# Shaping a minibinder against an acyl-CoA thioester hydrolase

The surface this binder covers on its target, an acyl-CoA thioester hydrolase, combines an exposed strand edge, neighbouring helices bearing hydrophobic side chains, and the chain's C-terminal tail. Charged residues, many of them arginines, border the site. The 87-residue binder lays its first strand along that edge and its first helix against the helices and tail.

Target sequence, possibly one domain of the protein: MAEKLTDYKFKTDIPIRFSDIDSLGHVNNAVYLTYFEIARTNYWKDAIGWNWNNAGIIIGRSEINYLKQITVQDKIACYVRTIRIGNSSFDVMHVLVKVTPQGEEIVTTGKTVCISYDYSANKSVSIPPDERRSMIAFDEPRLILNTN

Starting binder: GFTPEQAERLNRLAQLLVLDGAADFERAEEGRYRVTYDPELYGEIASPEARALFEELFPPEALRSPLTFKLELPGPDELRVVEVVRD

A model of the two together, with the target as the first chain:
């Protein structure tokens, strides 16, 4: 699915560190997973209000499409939304952009399968009701319109 | 197609299944969504309202296999079930 930035409400700046850069001047491909983790963490904190006492989250699978390379001189940001919600798993989509005076250019997209998890029981658990409702209300509020 | 009354009930059922955590929700493409009730994954529909709507709209055998509601967003404040598919 081609991503459109206008479908996203959440965006966060991503810091590039000098240590992220390989000898050819580009961000190492594995580091993009860290950028997505930073973005998801900010999204869960600032947009969703995920209460970690209700459940944790583990990662089941990640997919990344590398479209354009990034250098230390680039300013980047990441758009995040939830695009699938199941019983215990949910998919989070990430769109990494290069920010320039001319606008934003998509450089990487990635989907992460997240699993609601109870660490003490070492088991997946159903997504807690509050966090489930919060993700729906934030990313697709039309699903809850006219349900009152 | 559905009558307006049937469409309203289908919309309500799809919304309840998603909100009550009894169905998968996913974005299929721009403006198109799917809600999938899988009885092996979710079991019986626990919400009395959702169960009543389901029984009004579908025969009992529909509970034996996955049922997918295809939704469209025809306007900024509107969601509509446009197709129901049985696996």
């Amino acid at each position: 699915m081609a991503e459109k930035l206008t479908d996203y409400k959440f965006k966060t700046d991503i810091p590039i560190r000098f240590s992220d850069i390989d000898s050819l001047g580009h961000v190492n491909n594995a580091v993009y997973l860290t950028y997505f983790e930073i973005a998801r963490t900010n999204y869960w904190k600032d947009a969703i209000g995920w209460n970690w006492n209700n459940a944790g989250i583990i990662i089941g699978r990640s997919e990344i499409n590398y479209l354009k390379q990034i250098t230390v001189q680039d300013k980047i940001a990441c758009y995040v939304r939830t695009i699938r919600i199941g019983n215990s798993s949910f998919d989070v989509m990430h769109v990494l952009v290069k920010v320039t005076p001319q606008g934003e250019e998509i450089v990487t997209t990635g989907k992460t399968v997240c699993i609601s998890y109870d660490y003490s029981a070492n088991k997946s658990v159903s997504i807690p009701p509050d966090e489930r409702r919060s993700m729906i209300a934030f990313d697709e509020p039309r699903l809850i319109l006219n349900t009152n | 197609g559905f009558t307006p009354e049937q469409a309203e009930r289908l919309n309500r059922l799809a919304q309840l299944l998603v909100l009550d955590g009894a169905a998968d929700f996913e974005r299929a493409e721009e403006g198109r969504y799917r809600v999938t009730y899988d009885p092996e994954l979710y079991g019986e529909i626990a919400s009395p309202e959702a169960r009543a709507l389901f029984e009004e709209l579908f025969p009992p055998e529909a509970l034996r296999s996955p049922l997918t509601f295809k939704l469209e967003l025809p306007g900024p404040d509107e969601l509509r079930v446009v197709e129901v598919v049985r696996d």

All structures and outcomes here are computed, with binding effects predicted from modelled interfaces rather than measured. Each round makes substitutions in the working design, the best so far, and is compared with it.

## Round 1: R12S + D24I + L73E

The binder's Arg12, in its first helix, hydrogen-bonds to the backbone of target Thr147. Its strand residue Asp24 touches target Gly86, and its loop residue Leu73 touches target Arg142. The variant ranks far worse and cannot be placed reliably on the target. Shortening the arginine or exchanging polar and hydrophobic side chains could each be responsible.

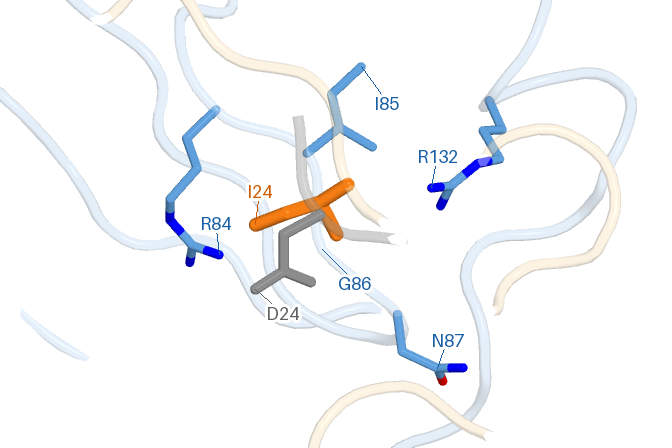
D24I near target Arg84, Gly86 and Asn87, overlaid on the earlier pose, with the old side chain gray, the new one orange and target residues blue. These views use one predicted model apiece and draw its polar contacts as dashes; the description keeps to bonds found in a majority of the models.

## Round 2: Y42N

Binder Tyr42, in a loop, rests against target Asn87 and hydrogen-bonds to its backbone. With asparagine here the design ranks far better, and it becomes the working design. Asn42 bonds to Asn87 through its own backbone, while binder Asp24 gains a salt bridge to target Arg84 and binder Tyr33 loses its bond to target Glu140. The binder may be settling differently along the strand edge.

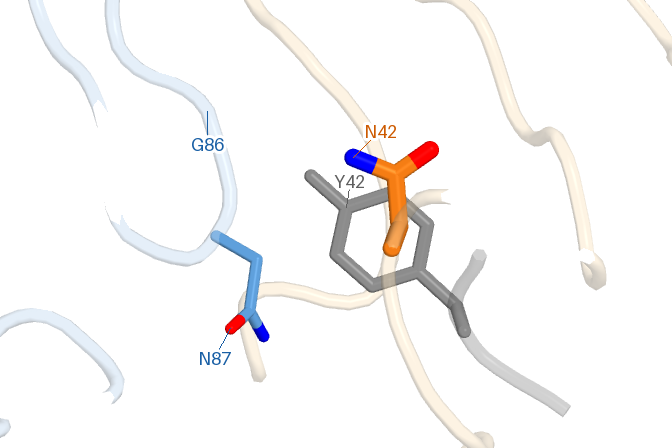
Y42N beside target Gly86 and Asn87.

## Round 3: G21P + F25Y + N42Y

The backbones of binder loop residues Gly21 and Asn42 bond to target Asn87. Binder Phe25 pairs its backbone with target Ile85 and touches Glu140 and Leu143. This combination ranks better and is carried forward.

Pro21 keeps the Asn87 bond, Tyr25 keeps the pairing and lies against Ile85 and Leu143, and binder Tyr33 regains its bond to Glu140. The restored Tyr42 has no lasting contact, so asparagine is not required there. Proline may stiffen the loop and tyrosine may seat the ring more snugly, but their effects are not separated.

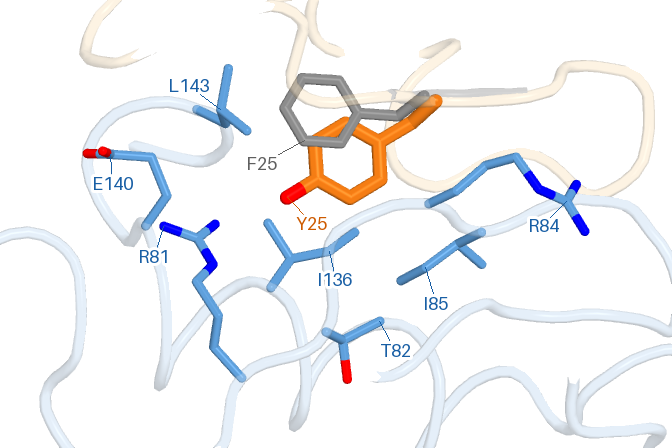
F25Y among target Ile85, Ile136, Glu140 and Leu143.

## Round 4: Q15R + R27K + L73Q

The binder's helix residue Gln15 bonds to the backbone of target Leu145. Its strand residue Arg27 pairs with target Ile83 and forms a salt bridge with Asp7, and its Leu73 touches target Glu140, Arg142 and Leu143. Together the substitutions rank far worse.

Arg15 keeps the Leu145 bond, Lys27 bridges to Glu140 instead of Asp7, and Gln73 touches only Arg142. Losing hydrophobic cover over Leu143 is one plausible cost.

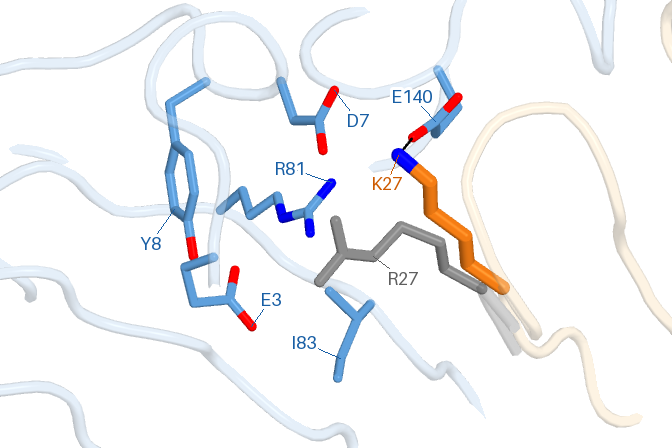
R27K with target Asp7, Arg81, Ile83 and Glu140.

## Round 5: Q15R

Alone this time, arginine replaces binder Gln15, which touches target Ile144 and Thr147 and bonds to the Leu145 backbone. The ranking is essentially unchanged, and glutamine stays. Arg15 bonds to the backbone of target Arg142 instead, suggesting that either long hydrogen-bond donor can find a carbonyl along this stretch.

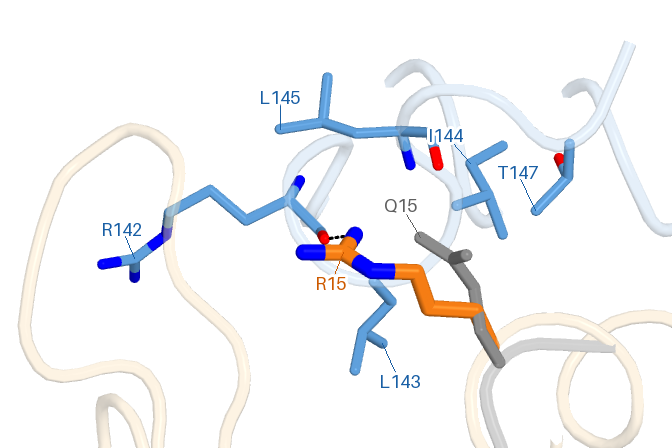
Q15R along target Arg142 to Leu145 and Thr147.

## Round 6: R12L + Y25L + E26M

Binder Arg12 now bonds to the backbone of target Asn146, Tyr25 lies against target Ile85 and Leu143, and Glu26 touches target Arg84. The result ranks far worse, with no dependable binding arrangement. A hydrogen-bond donor, an aromatic ring and a negative charge beside an arginine all disappear at once, and any of these losses could matter.

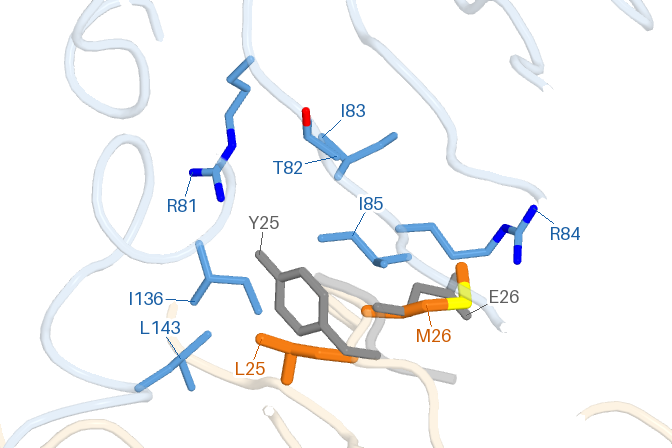
Y25L and E26M near target Arg84, Ile85 and Leu143, overlaid on the earlier pose.

## Round 7: R27K

Binder Arg27 pairs with target Ile83 and bridges to Asp7, close to the like-charged Arg81. Lysine ranks about the same and is not adopted. It preserves both pairing and bridge, so either positive side chain seems adequate. Since Q15R is also neutral alone, round 4's decline points toward L73Q or toward the combination.

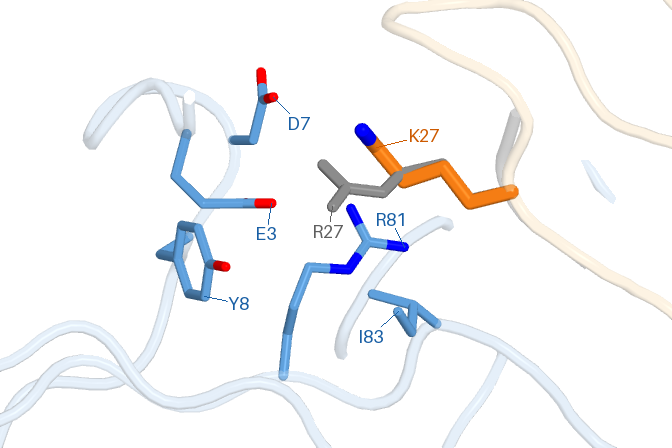
R27K near target Asp7, Arg81 and Ile83.

## Round 8: R27K + A28R

Lysine again replaces binder Arg27, the partner of target Asp7 and Ile83, while arginine replaces the next strand residue, Ala28, which has no stable target contact. The pair ranks better and enters the working design.

Lys27 retains its pairing but bridges to target Glu140, and Arg28 makes no persistent contact. Comparison with round 7 suggests that Arg28 makes the difference when lysine is present, perhaps indirectly. The new bridge is an incomplete explanation, since it also appears in round 4.

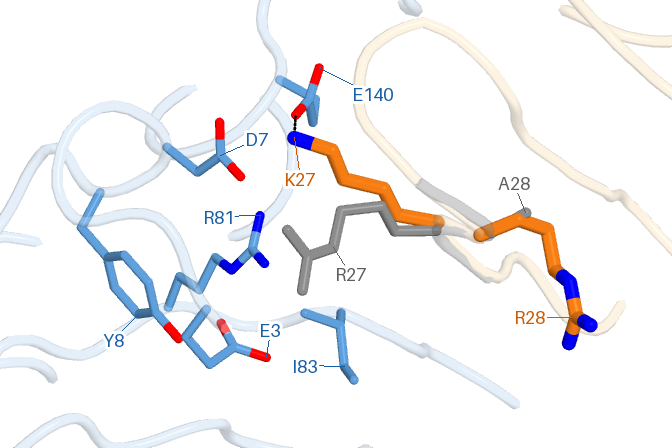
R27K and A28R with target Asp7, Arg81, Ile83 and Glu140.

## Round 9: P21Y

Binder Pro21 bonds through its backbone to target Asn87. Tyrosine in its place ranks far worse. That bond survives, but binder Gln15 loses its bond to the target's Leu143 backbone. Proline's restraint on the loop between helix and strand may help position both elements.

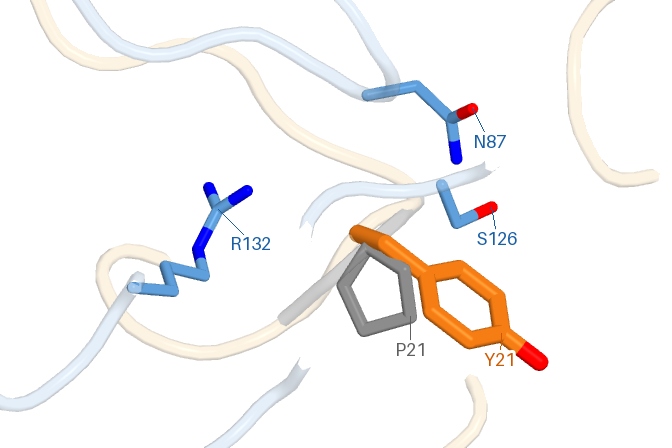
P21Y near target Asn87, Ser126 and Arg132.

## Round 10: G75E

The binder's loop residue Gly75 only grazes target Arg142. Glutamate leaves the ranking about level, so glycine remains. Glu75 forms no lasting contact, and binder Leu79 loses touch with target Leu143. An opposite charge nearby does not guarantee a salt bridge.

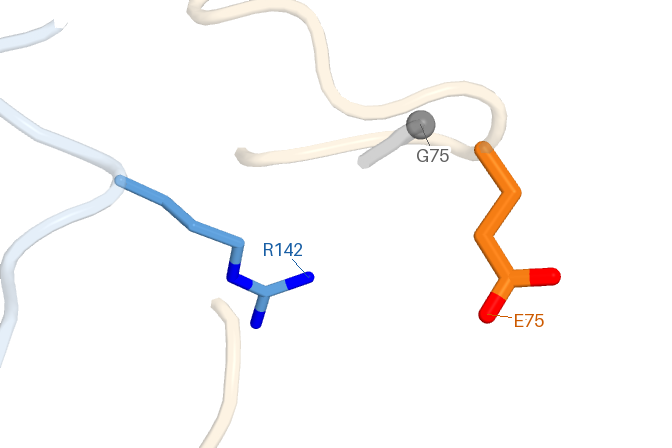
G75E near target Arg142.

## Round 11: Y25Q

Binder Tyr25 pairs with target Ile85 and contacts Arg84, Ile85 and Leu143. This single substitution ranks far worse, leaving the binder's placement uncertain. Glutamine could offer the same backbone bonds, so the likely loss is the ring, a broad surface over hydrophobic residues that both phenylalanine and tyrosine supply.

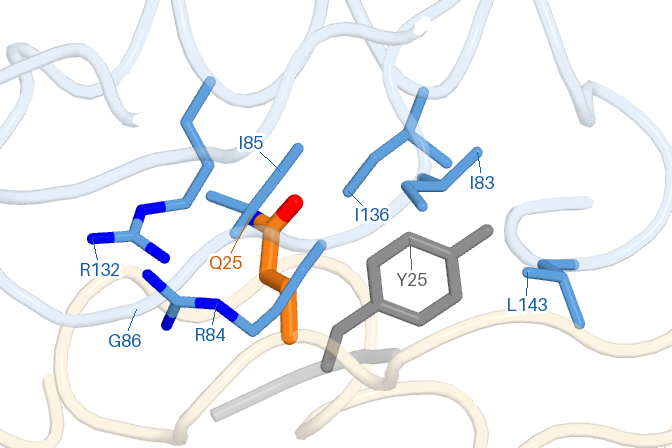
Y25Q near target Arg84, Ile85 and Leu143, overlaid on the earlier pose.

## Round 12: L19A + A62D + L73Q

On the binder's first helix, Leu19 touches target Arg133, Ile144 and Thr147. Its Ala62, in the third helix, has no regular target contact, and its Leu73 meets target Arg142 and Leu143. The variant ranks far worse, and no convincing complex emerges. Removing both leucines probably thins the hydrophobic interface, though Asp62 could also disturb the fold.

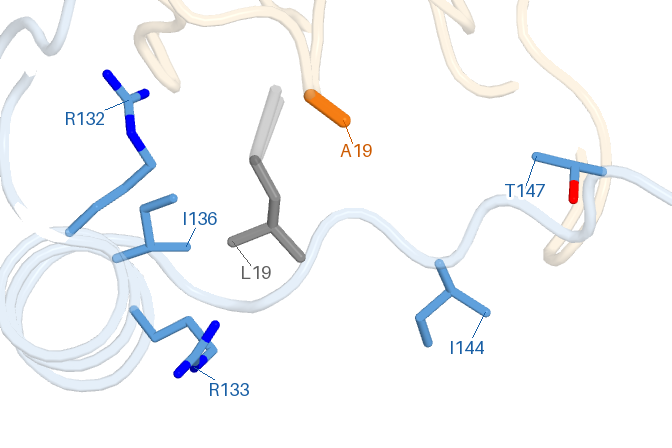
L19A near target Arg133, Ile144 and Thr147.

## Round 13: L79P

Binder Leu79 reaches target Leu143 from a loop. With proline, the design ranks far worse. Pro79 touches both Arg142 and Leu143, yet binder Gln15 loses its bonds to the Leu143 and Leu145 backbones. Proline may distort the binder here, costing more than its local contacts return.

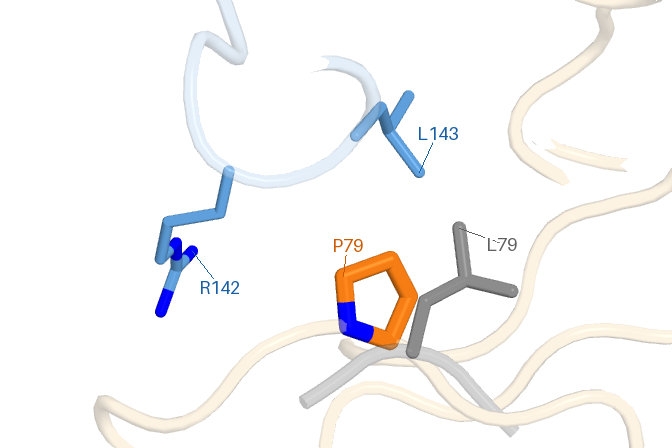
L79P beside target Arg142 and Leu143.

## Round 14: P21T

Threonine replaces binder Pro21, whose backbone bonds to target Asn87. It ranks worse. The bond again persists, while binder Gln15 shifts its bond from the target's Leu143 backbone to that of Arg142. Two different replacements now suggest that proline contributes mainly through loop shape.

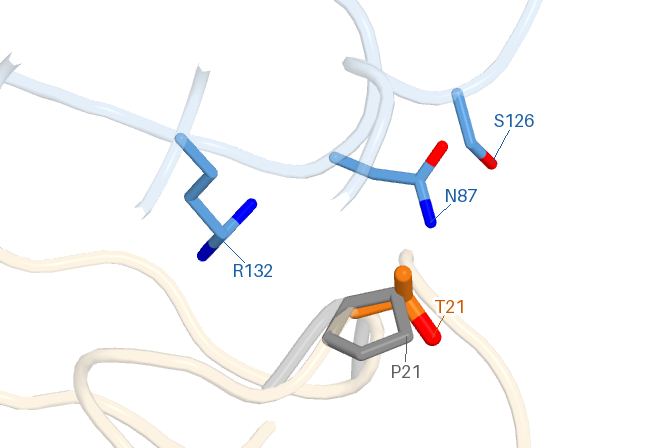
P21T near target Asn87, Ser126 and Arg132.

## Round 15: P21N + E30D + E61D

Besides Pro21 and its bond to target Asn87, this round changes binder Glu30, near the like-charged target Asp7 and Glu140, and binder Glu61, a helix residue without a consistent contact. The trio ranks far worse.

Asn21 bonds to target Arg132 instead of Asn87, and neither aspartate engages the target. Any relief of repulsion at position 30 is insufficient. The decline fits the other proline replacements, without isolating that cause.

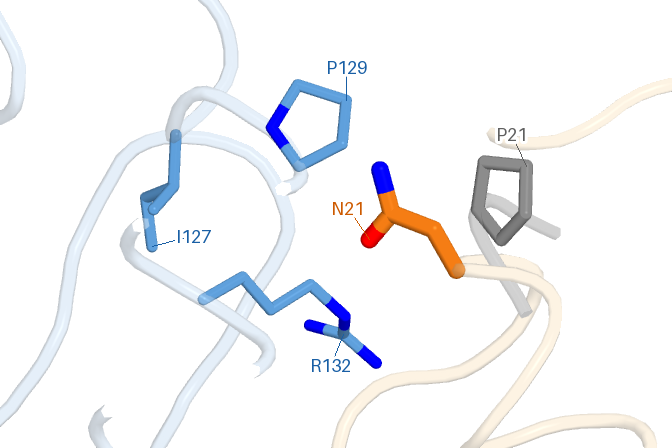
P21N near target Ile127, Pro129 and Arg132, with the old binder overlaid on the new pose.

## Round 16: V18I + D20I + P21S

The binder's helix residue Val18 sits against target Ile136 and Leu143, its loop residue Asp20 brushes target Arg132, and its Pro21 bonds to target Asn87. These substitutions rank far worse and yield no trustworthy placement. Proline's loss may be enough, although crowding by Ile18 or removal of the aspartate could contribute.

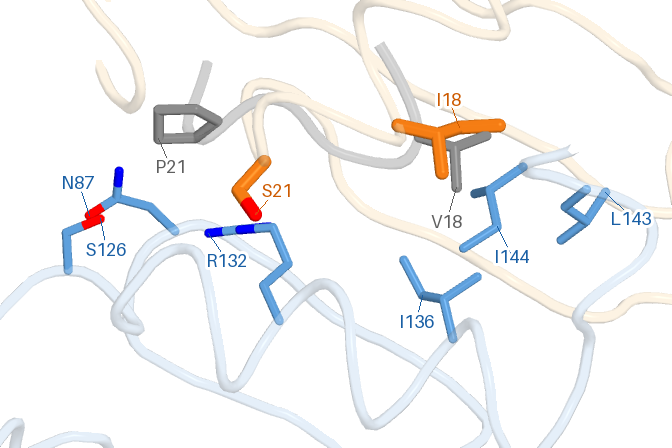
V18I and P21S near target Asn87, Arg132, Ile136 and Leu143, overlaid on the earlier pose.

## Round 17: V18A + E29I + L73V

Binder Val18 contacts target Ile136 and Leu143, strand residue Glu29 scarcely reaches target Met1, and Leu73 contacts target Arg142 and Leu143. The design ranks far worse, its position on the target unresolved. Shrinking two side chains around Leu143 plausibly leaves gaps, but no one substitution can be blamed.

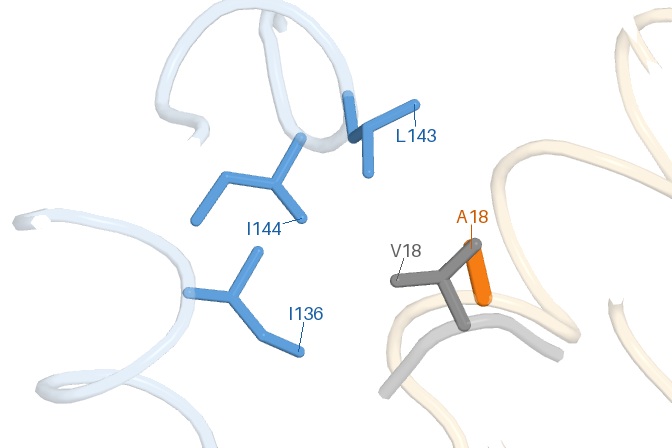
V18A near target Ile136, Leu143 and Ile144, overlaid on the earlier pose.

## Round 18: D24Y

Binder Asp24 touches target Gly86 and forms a salt bridge with Arg84. The tyrosine variant ranks worse. Tyr24 still touches Arg84 but cannot replace the charge pairing, which probably accounts for part of the decline. Binder Val18 also loses contact with target Leu143.

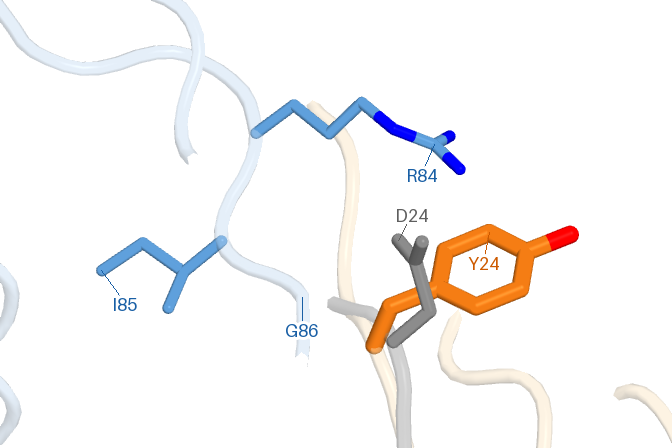
D24Y beside target Arg84, Ile85 and Gly86.

## The final design

The best design overall comes from round 8 and differs from the start by G21P + F25Y + R27K + A28R. It ranks far better than the starting binder, and its interface is predicted with confidence.

Final binder: GFTPEQAERLNRLAQLLVLDPAADYEKREEGRYRVTYDPELYGEIASPEARALFEELFPPEALRSPLTFKLELPGPDELRVVEVVRD

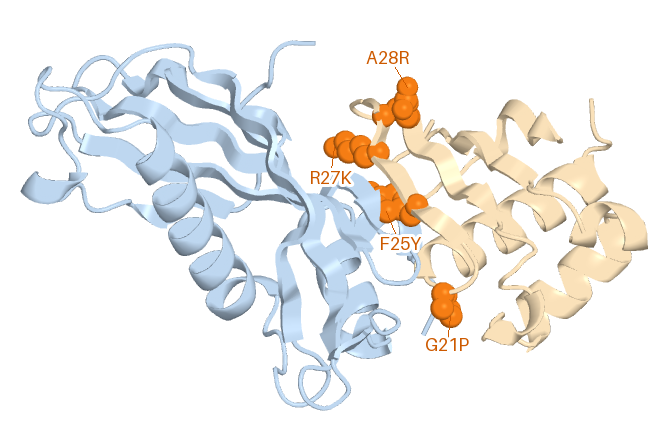
The final complex, with the target pale blue, the binder pale orange and side chains that differ from the start as orange spheres.

## What this target wants from a binder

The predictions favor a binder strand paired with target Ile83 and Ile85, with an aromatic ring at binder position 25 covering Ile85 and Leu143. Binder Val18, Leu19, Leu73 and Leu79 complete the hydrophobic contact around target Ile136, Leu143 and Ile144, although only Leu79 among these is tested alone.

Around that core, the models favor proline at binder position 21, aspartate at 24 facing target Arg84, and a positive side chain at 27 within reach of target Asp7 or Glu140, best as Lys27 accompanied by Arg28. Long hydrogen-bond donors at 12 and 15 meet the target's C-terminal backbone, with glutamine and arginine comparable at 15. Position 42 accommodates tyrosine or asparagine depending on context, and glutamate at 75 adds nothing.

For predicted binding, avoid replacing Pro21, removing the ring at 25, exchanging Asp24 for a bulky neutral residue or putting proline at 79. Be wary, too, of shrinking the hydrophobic side chains around target Leu143 or making them polar.